# A nanobody against Devosia heme oxygenase

The target was heme oxygenase from an unclassified Devosia, possibly a single domain of it: MTDLNLRSALRARTTQSHEELDRAVGHFADLATYGKFTRDTYLFRRAVEASFVTAPAGWEIDPIAALTAQDLADLELDVPSSTDVAPAITTPAQRLGVAYVLEGSSLGARMLVREALKLGLREDFGARHLARQAGDHERWRRFMAELDATSASHDEVIAAAEATFRFALSIYAKAAHERA

The starting nanobody, numbered sequentially along its chain: QVQLQESGGGLVQAGGSLRLSCAASGRIDRFIIVGWFRQAPGKEREFVATIWRRGDSTYYTDSVKGRFTISRDNAKNTVYLQMNSLKPDDTAVYYCAAVTSRGIRLTDPEDYQYWGQGTQVTVSS

Predicted starting complex, target first:
């Protein structure tokens, strides 16, 4: 099948992974479940954001790992150290594929920030990382324009997005006690 | 059985100060979060401030930020609420509350396990 629209192909090929990730994240009943989510988000984001440091030029992501560490400190949770290594970004296509996962997860943050506020947290206490992701309503539209304009290999972009979802699942799907 | 006991309430003029104490009968450092709530007549109990076990994290409702300071003295098994620049709107019964786990919503009084009996604070014009 030929697909001339990268956005449609990405959505079709990553919907199941996105649903699996949403189930692994769940919703925030209390500070314990939010704490696990926040620790996992730190692990995911520090690893992926490190890959962008040496990546070829392209779409600029909005890093949140430092904010997530501040939120962990607010909750008096240890900032984890880990040897997790995200998929490398060595081509412009890989950069777009990885960015697709990050920008898509930032859309989810709009609902998640409301859930964190229901726990009694705030955009300046415990929920900085979600508030930052929720704050630019036009960012997704600009990213979609970047996807529409790219000449990058569609298969390579999709493969990088799928690898990034697998990496995210390897972090978020672990039970809380395994990450002690 | 752990008890929490508030003290330090009273009548004070607007602009004045009071310090509330919350003494624990056991070790205060068994609680990961200790907080203050208050209840004005006819209103629901509302969140005021929390202090966390390591003492680095404190959190305040917006209406008291900059005026109230929560602190902990583990040697005395006591948490304090220093209330400065008091306003008539601060008039309430103040309750100390605590939990031993993060299985709570931070500002929801229904989730807190341990409670004191409350101390009255009245701020007059």
């Amino acid at each position: 099948m030929t697909d001339l629209n990268l956005r449609s192909a990405l959505r079709a090929r990553t919907t199941q992974s996105h649903e699996e990730l949403d189930r692994a994240v769940g919703h925030f009943a209390d500070l314990a479940t939010y704490g696990k989510f926040t620790r996992d988000t730190y692990l995911f984001r520090r690893a992926v954001e490190a890959s962008f440091v040496t990546a070829p030029a392209g779409w600029e992501i909005d890093p949140i790992a430092a904010l997530t560490a501040q939120d962990l400190a607010d909750l008096e949770l240890d900032v984890p150290s880990s040897t997790d290594v995200a998929p490398a970004i060595t081509t412009p296509a890989q950069r777009l594929g990885v960015a697709y996962v990050l920008e898509g997860s930032s859309l989810g943050a709009r609902m998640l920030v409301r859930e964190a506020l229901k726990l009694g947290l705030r955009e300046d206490f415990g929920a900085r990382h979600l508030a930052r992701q929720a704050g630019d309503h036009e960012r997704w539209r600009r990213f979609m324009a970047e996807l529409d304009a790219t000449s990058a290999s569609h298969d390579e972009v999709i493969a990088a997005a799928e690898a990034t979802f697998r990496f995210a699942l390897s972090i978020y799907a672990k039970a809380a006690h395994e990450r002690a | 059985q752990v008890q929490l006991q508030e003290s330090g309430g009273g009548l004070v003029q607007a602009g004045g100060s009071l310090r509330l104490s919350c003494a624990a009968s056991g070790r205060i450092d068994r609680f990961i979060i200790v907080g203050w709530f208050r209840q004005a007549p006819g209103k629901e109990r509302e969140f005021v401030a929390t202090i966390w076990r390591r003492g680095d994290s404190t959190y305040y409702t917006d209406s008291v930020k900059g005026r109230f300071t929560i602190s902990r003295d583990n040697a005395k098994n006591t948490v304090y609420l220093q209330m400065n620049s008091l306003k008539p709107d601060d008039t309430a019964v103040y309750y100390c509350a605590a939990v031993t786990s993060r299985g709570i919503r931070l500002t929801d009084p229904e989730d807190y396990q341990y409670w004191g009996q409350g101390t009255q604070v009245t701020v007059s014009s």

All structures and binding outcomes here came from a model, and none was measured.

## The CDR2 and CDR3 loops

The first mutant, W52→F/D56→G/R102→L, greatly increased predicted affinity over the start and became the running best. In CDR2, F52 still lay against target L75 and E76 but no longer reached L31. G56 kept the backbone hydrogen bond to target E76 while removing a negative charge beside that glutamate, which may have eased repulsion. In CDR3, L102 retained the packing and backbone bonds with target L31 and A32, giving up the arginine's contacts with L75, E76 and L77. Leucine plausibly suited this nonpolar patch, but no single substitution could be credited.

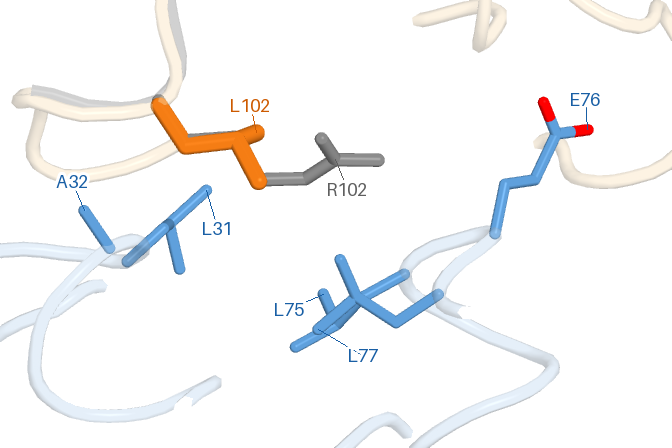
R102→L near target L31, A32 and L75–L77, with the old side chain gray, the new one orange and target residues blue. Throughout, dashed lines are the polar contacts of just the one model drawn; the text counts only contacts that most of the models share.

R105→L, in CDR3, made the nanobody far less likely to bind, by the model. The arginine had rested against target L119, and without it no reliable pose emerged. Its length or charge may have mattered, although that contact alone did not explain so large an effect.

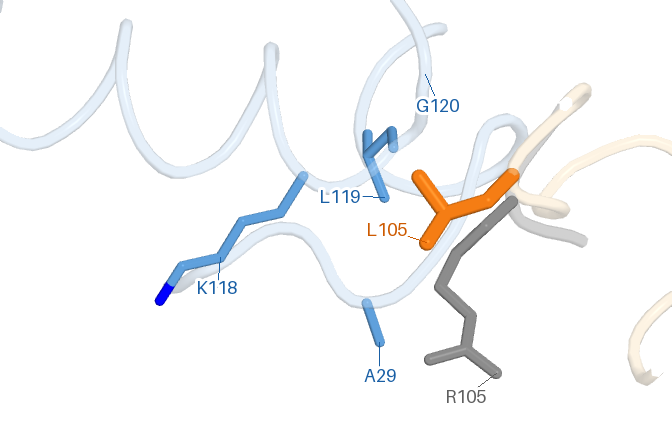
R105→L, laid onto the earlier pose, near target K118, L119 and G120.

F52→W/R54→Q/T58→A was predicted to destabilize the complex severely. The binder shifted, with W52 now touching target L31, L75 and F125, and A58 bonding through its backbone to target R122. Neutral Q54 lost the arginine's salt bridge to target D78, while binder R53 and G56 lost their backbone bonds to E76. The new contacts apparently did not make up for a looser hold on this acidic loop.

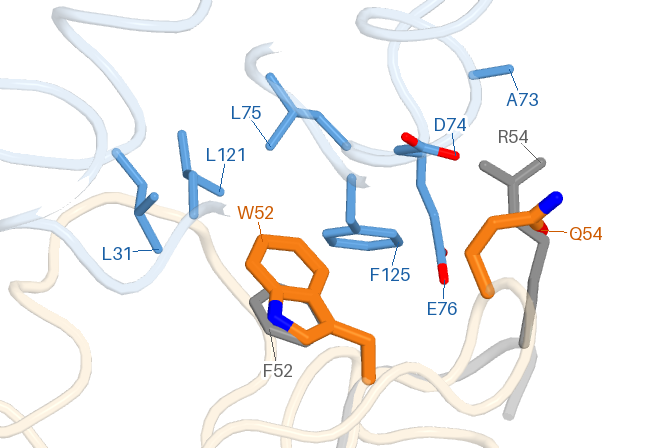
F52→W and R54→Q near target L31, D74–E76 and F125, with the old binder laid onto the new pose.

With G56→A/R105→Y/L106→N, predicted affinity fell steeply, and the model could not place the binder with confidence. Binder L106 had packed against target L31 and F125, a greasy setting ill suited to asparagine. However, R105 was also replaced again, and the effect of a methyl group at binder position 56, beside target E76, could not be separated out.

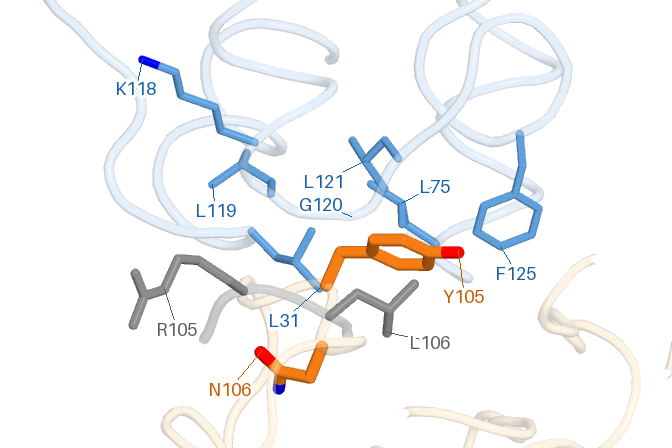
R105→Y and L106→N, laid onto the earlier pose, near target L31, L119 and F125.

## Around target L31, R122 and D78

Y59→F/I104→W also left the nanobody much less likely to bind, by the model. No dependable pose remained. Binder Y59 had hydrogen-bonded to target R122 and the G120 backbone, which phenylalanine, lacking the hydroxyl, could not do. Binder I104 had packed on target L31 and paired with its backbone, an arrangement that tryptophan might have crowded.

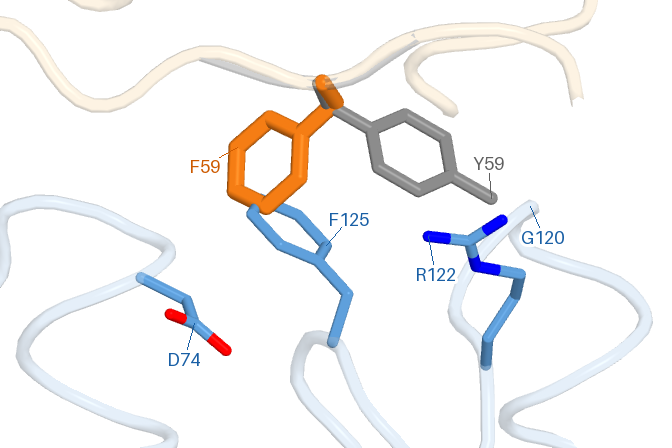
Y59→F, laid onto the earlier pose, near target G120, R122 and F125.

I104→F on its own caused a large decrease in predicted affinity. An aromatic ring here was enough to leave the pose uncertain. Being hydrophobic therefore seemed insufficient beside target L31, where isoleucine's compact shape may have allowed the two backbones to meet.

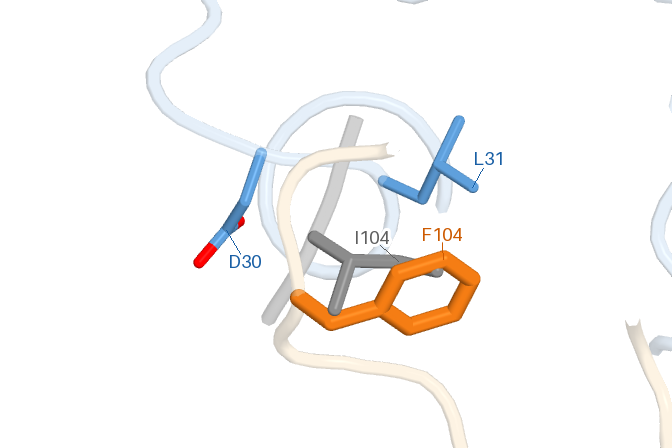
I104→F beside target D30 and L31.

The model predicted that R54→A/T58→D/R105→N would strongly destabilize the complex. It found no convincing placement. Alanine could not reproduce binder R54's salt bridge to target D78 or its side-chain contacts with E76, and aspartate added charge where T58 had only grazed target F125. The loss of R105 might have sufficed by itself.

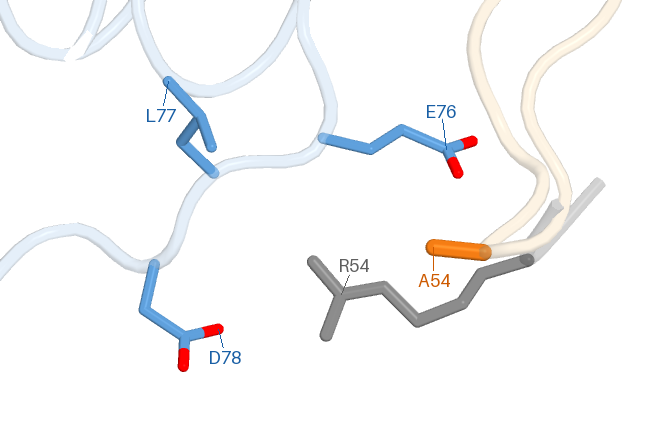
R54→A, laid onto the earlier pose, near target E76, L77 and D78.

## The E76 loop and its surroundings

S57→T increased predicted affinity and was carried forward in the running best. The serine had bonded to the backbone of target D74. Threonine traded that for a side-chain hydrogen bond to E76 and packing against F125, while keeping its backbone bond to E76. Binder Y60 also gained a backbone bond to target R122, although R53 lost its bond to E76 and L106 left F125. The extra methyl group probably let one small residue serve both a polar and an aromatic neighbor.

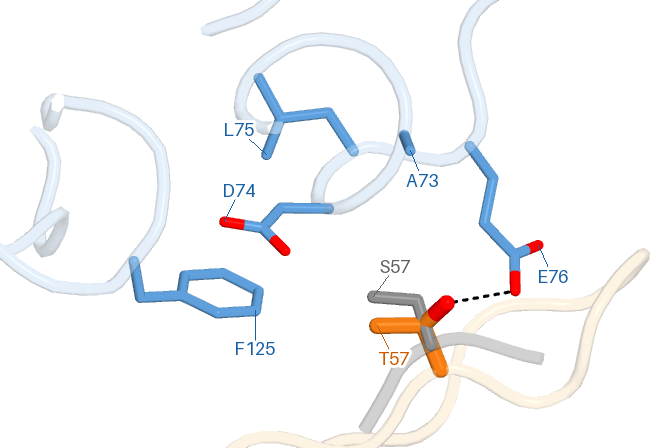
S57→T among target D74, E76 and F125.

T57→S/L102→M/T107→I was less likely to bind than this new running best, by the model. Returning to serine undid the side-chain bond to target E76 and the packing on F125. M102 kept leucine's contacts with target L31 and A32, and I107 lay against target G120 as threonine had. The reversal at position 57 was a plausible contributor, though perhaps not the only one.

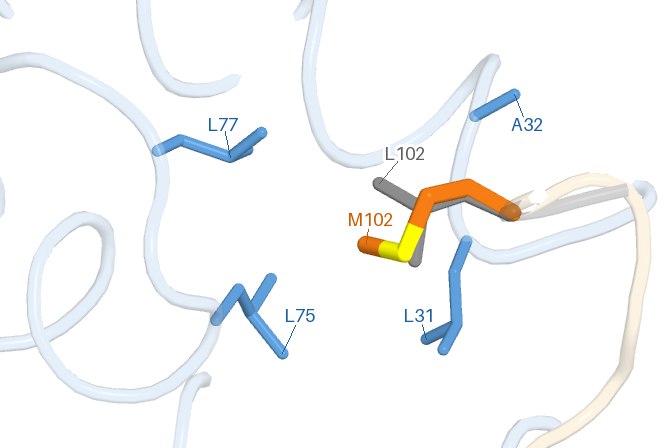
L102→M near target L31, A32, L75 and L77.

For G56→L/L102→F, predicted affinity decreased. Both positions kept their backbone bonds, and F102 additionally reached target L77. Yet binder G55 lost its bond to target E76, and T57's side chain exchanged E76 for the backbone of A73 and D74. The added bulk may have nudged CDR2 out of its preferred arrangement.

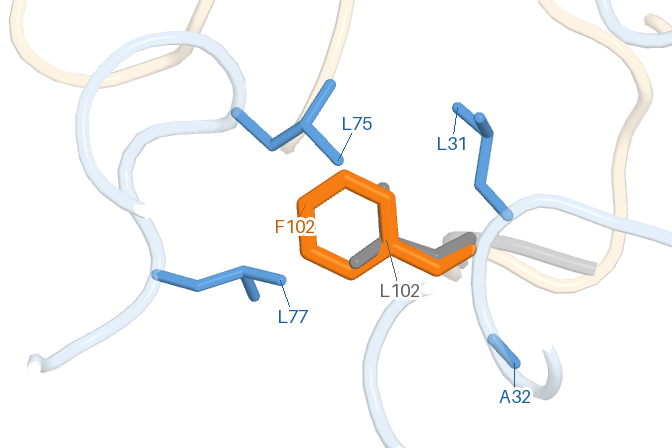
L102→F near target L31, A32, L75 and L77.

A large destabilization of the complex was predicted for G55→D/G56→P/Y59→L. Both glycines had made backbone bonds to target E76, whereas neither replacement held a lasting contact, and binder T57 let go of E76 too. Aspartate probably repelled the glutamate, and proline had no backbone NH to donate. L59 only brushed target G120 and R122, losing the tyrosine's hydrogen bonds and packing.

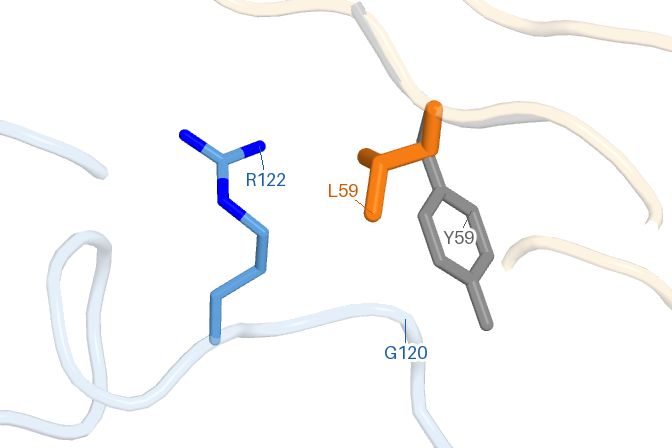
Y59→L near target G120 and R122, with the old binder laid onto the new pose.

## CDR3 near D30 and L119, CDR2 near E76

G103→K/L106→Q sharply lowered predicted affinity. Like the glycine, K103 made little contact. Q106 bonded to the backbone of target L119 but lost leucine's packing on L31. The pose moved, and binder G55, G56 and T57 all lost their backbone bonds to target E76, suggesting that changes in CDR3 could unseat CDR2.

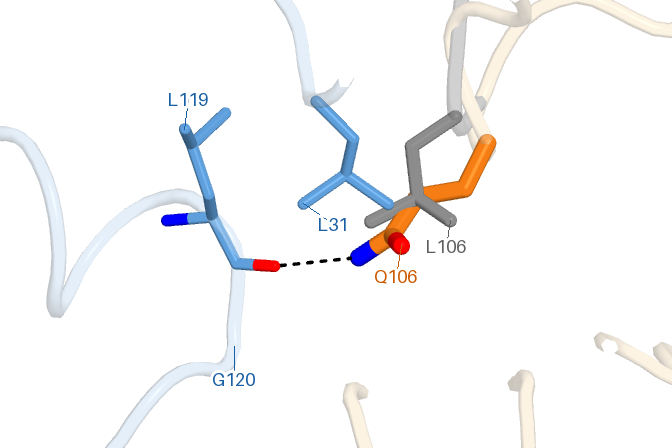
L106→Q near target L31, L119 and G120, with the old binder laid onto the new pose.

G55→R/G103→E was predicted to stabilize the complex and became the running best. R55 preserved the backbone bond to target E76 and added packing against it, and its positive charge may have suited the acidic loop. E103 packed against target D30, which glycine had scarcely reached. Charge did not explain that pairing of two acids, and neither substitution was tested alone.

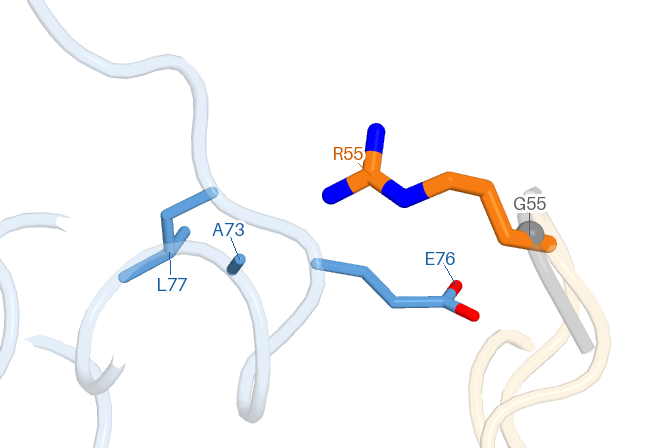
G55→R near target A73, E76 and L77.

Against that design, F52→V/T58→S/L106→F was far less likely to bind, by the model. Its pose could not be established. Valine may have been too short to replace F52 against target L75 and E76, or phenylalanine too bulky for L106's place between target L31 and L119. Binder T58 had contributed little direct contact.

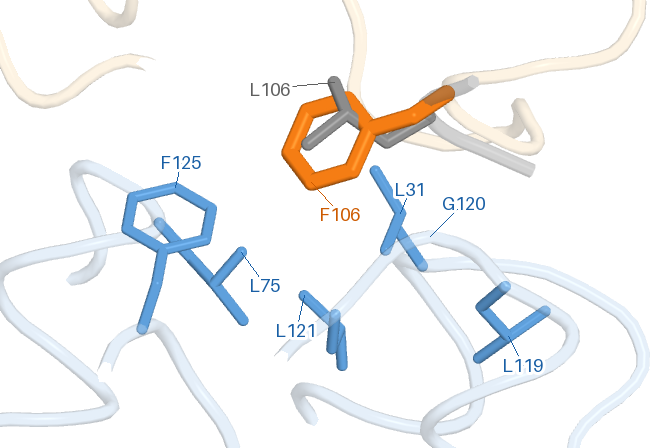
L106→F near target L31, L119 and F125.

T107→I brought a decrease in predicted affinity. Both side chains packed on target G120, so the contacts offered no explanation. This substitution may also have contributed to the decline of T57→S/L102→M/T107→I.

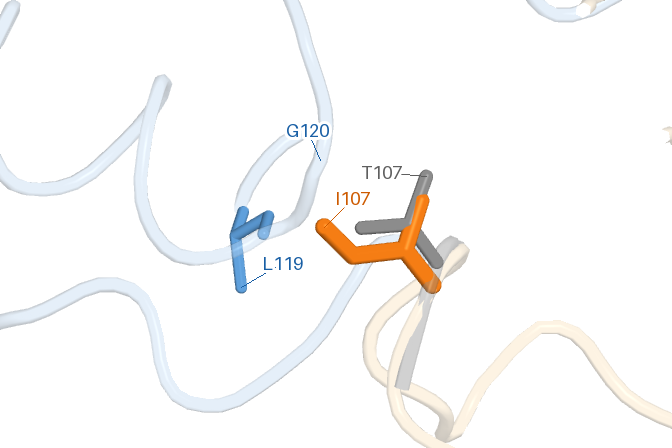
T107→I beside target L119 and G120.

## The interface as a whole

The best design overall carried W52→F/G55→R/D56→G/S57→T/R102→L/G103→E. Its predicted affinity was far above that of the start, and its interface was modelled with confidence.

Its sequence was: QVQLQESGGGLVQAGGSLRLSCAASGRIDRFIIVGWFRQAPGKEREFVATIFRRRGTTYYTDSVKGRFTISRDNAKNTVYLQMNSLKPDDTAVYYCAAVTSLEIRLTDPEDYQYWGQGTQVTVSS

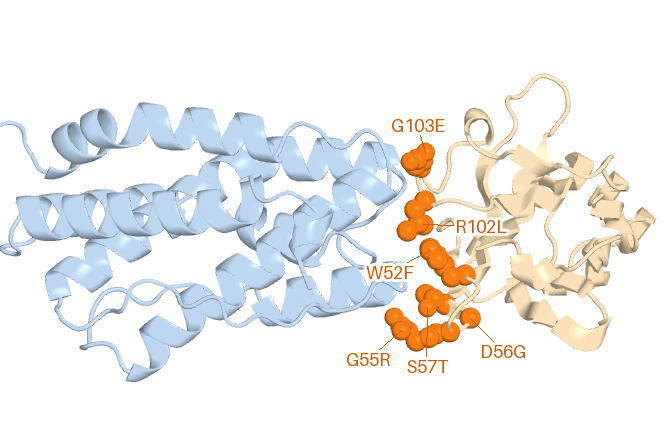
The final complex, with the target pale blue, the binder pale orange and side chains that differ from the start as orange spheres.

The predictions favored a CDR2 that held target E76 through the backbone of binder residues 54–57. Arginines at 54 and 55 complemented the acidic loop, glycine occupied 56, and threonine at 57 linked target E76 to F125. Binder F52 covered target L75, and Y59 offered a ring to R122 and F125 and a hydroxyl to G120. Framework D62 and K65 formed salt bridges with target R122 and D124.

In CDR3, the predictions favored medium-sized aliphatic side chains around target L31, namely L102, I104 and L106, with backbone bonds to target L31, A32 and L119. Binder E103 lay against D30, R105 against L119 and T107 against G120.

The clearest things to avoid, each shown by a single substitution, were phenylalanine at binder position 104, leucine at 105 and isoleucine at 107. With less certainty, because they came in combinations, the predictions also disfavored replacing R54 or Y59, putting aspartate at 55 or proline at 56, and making 106 polar or aromatic.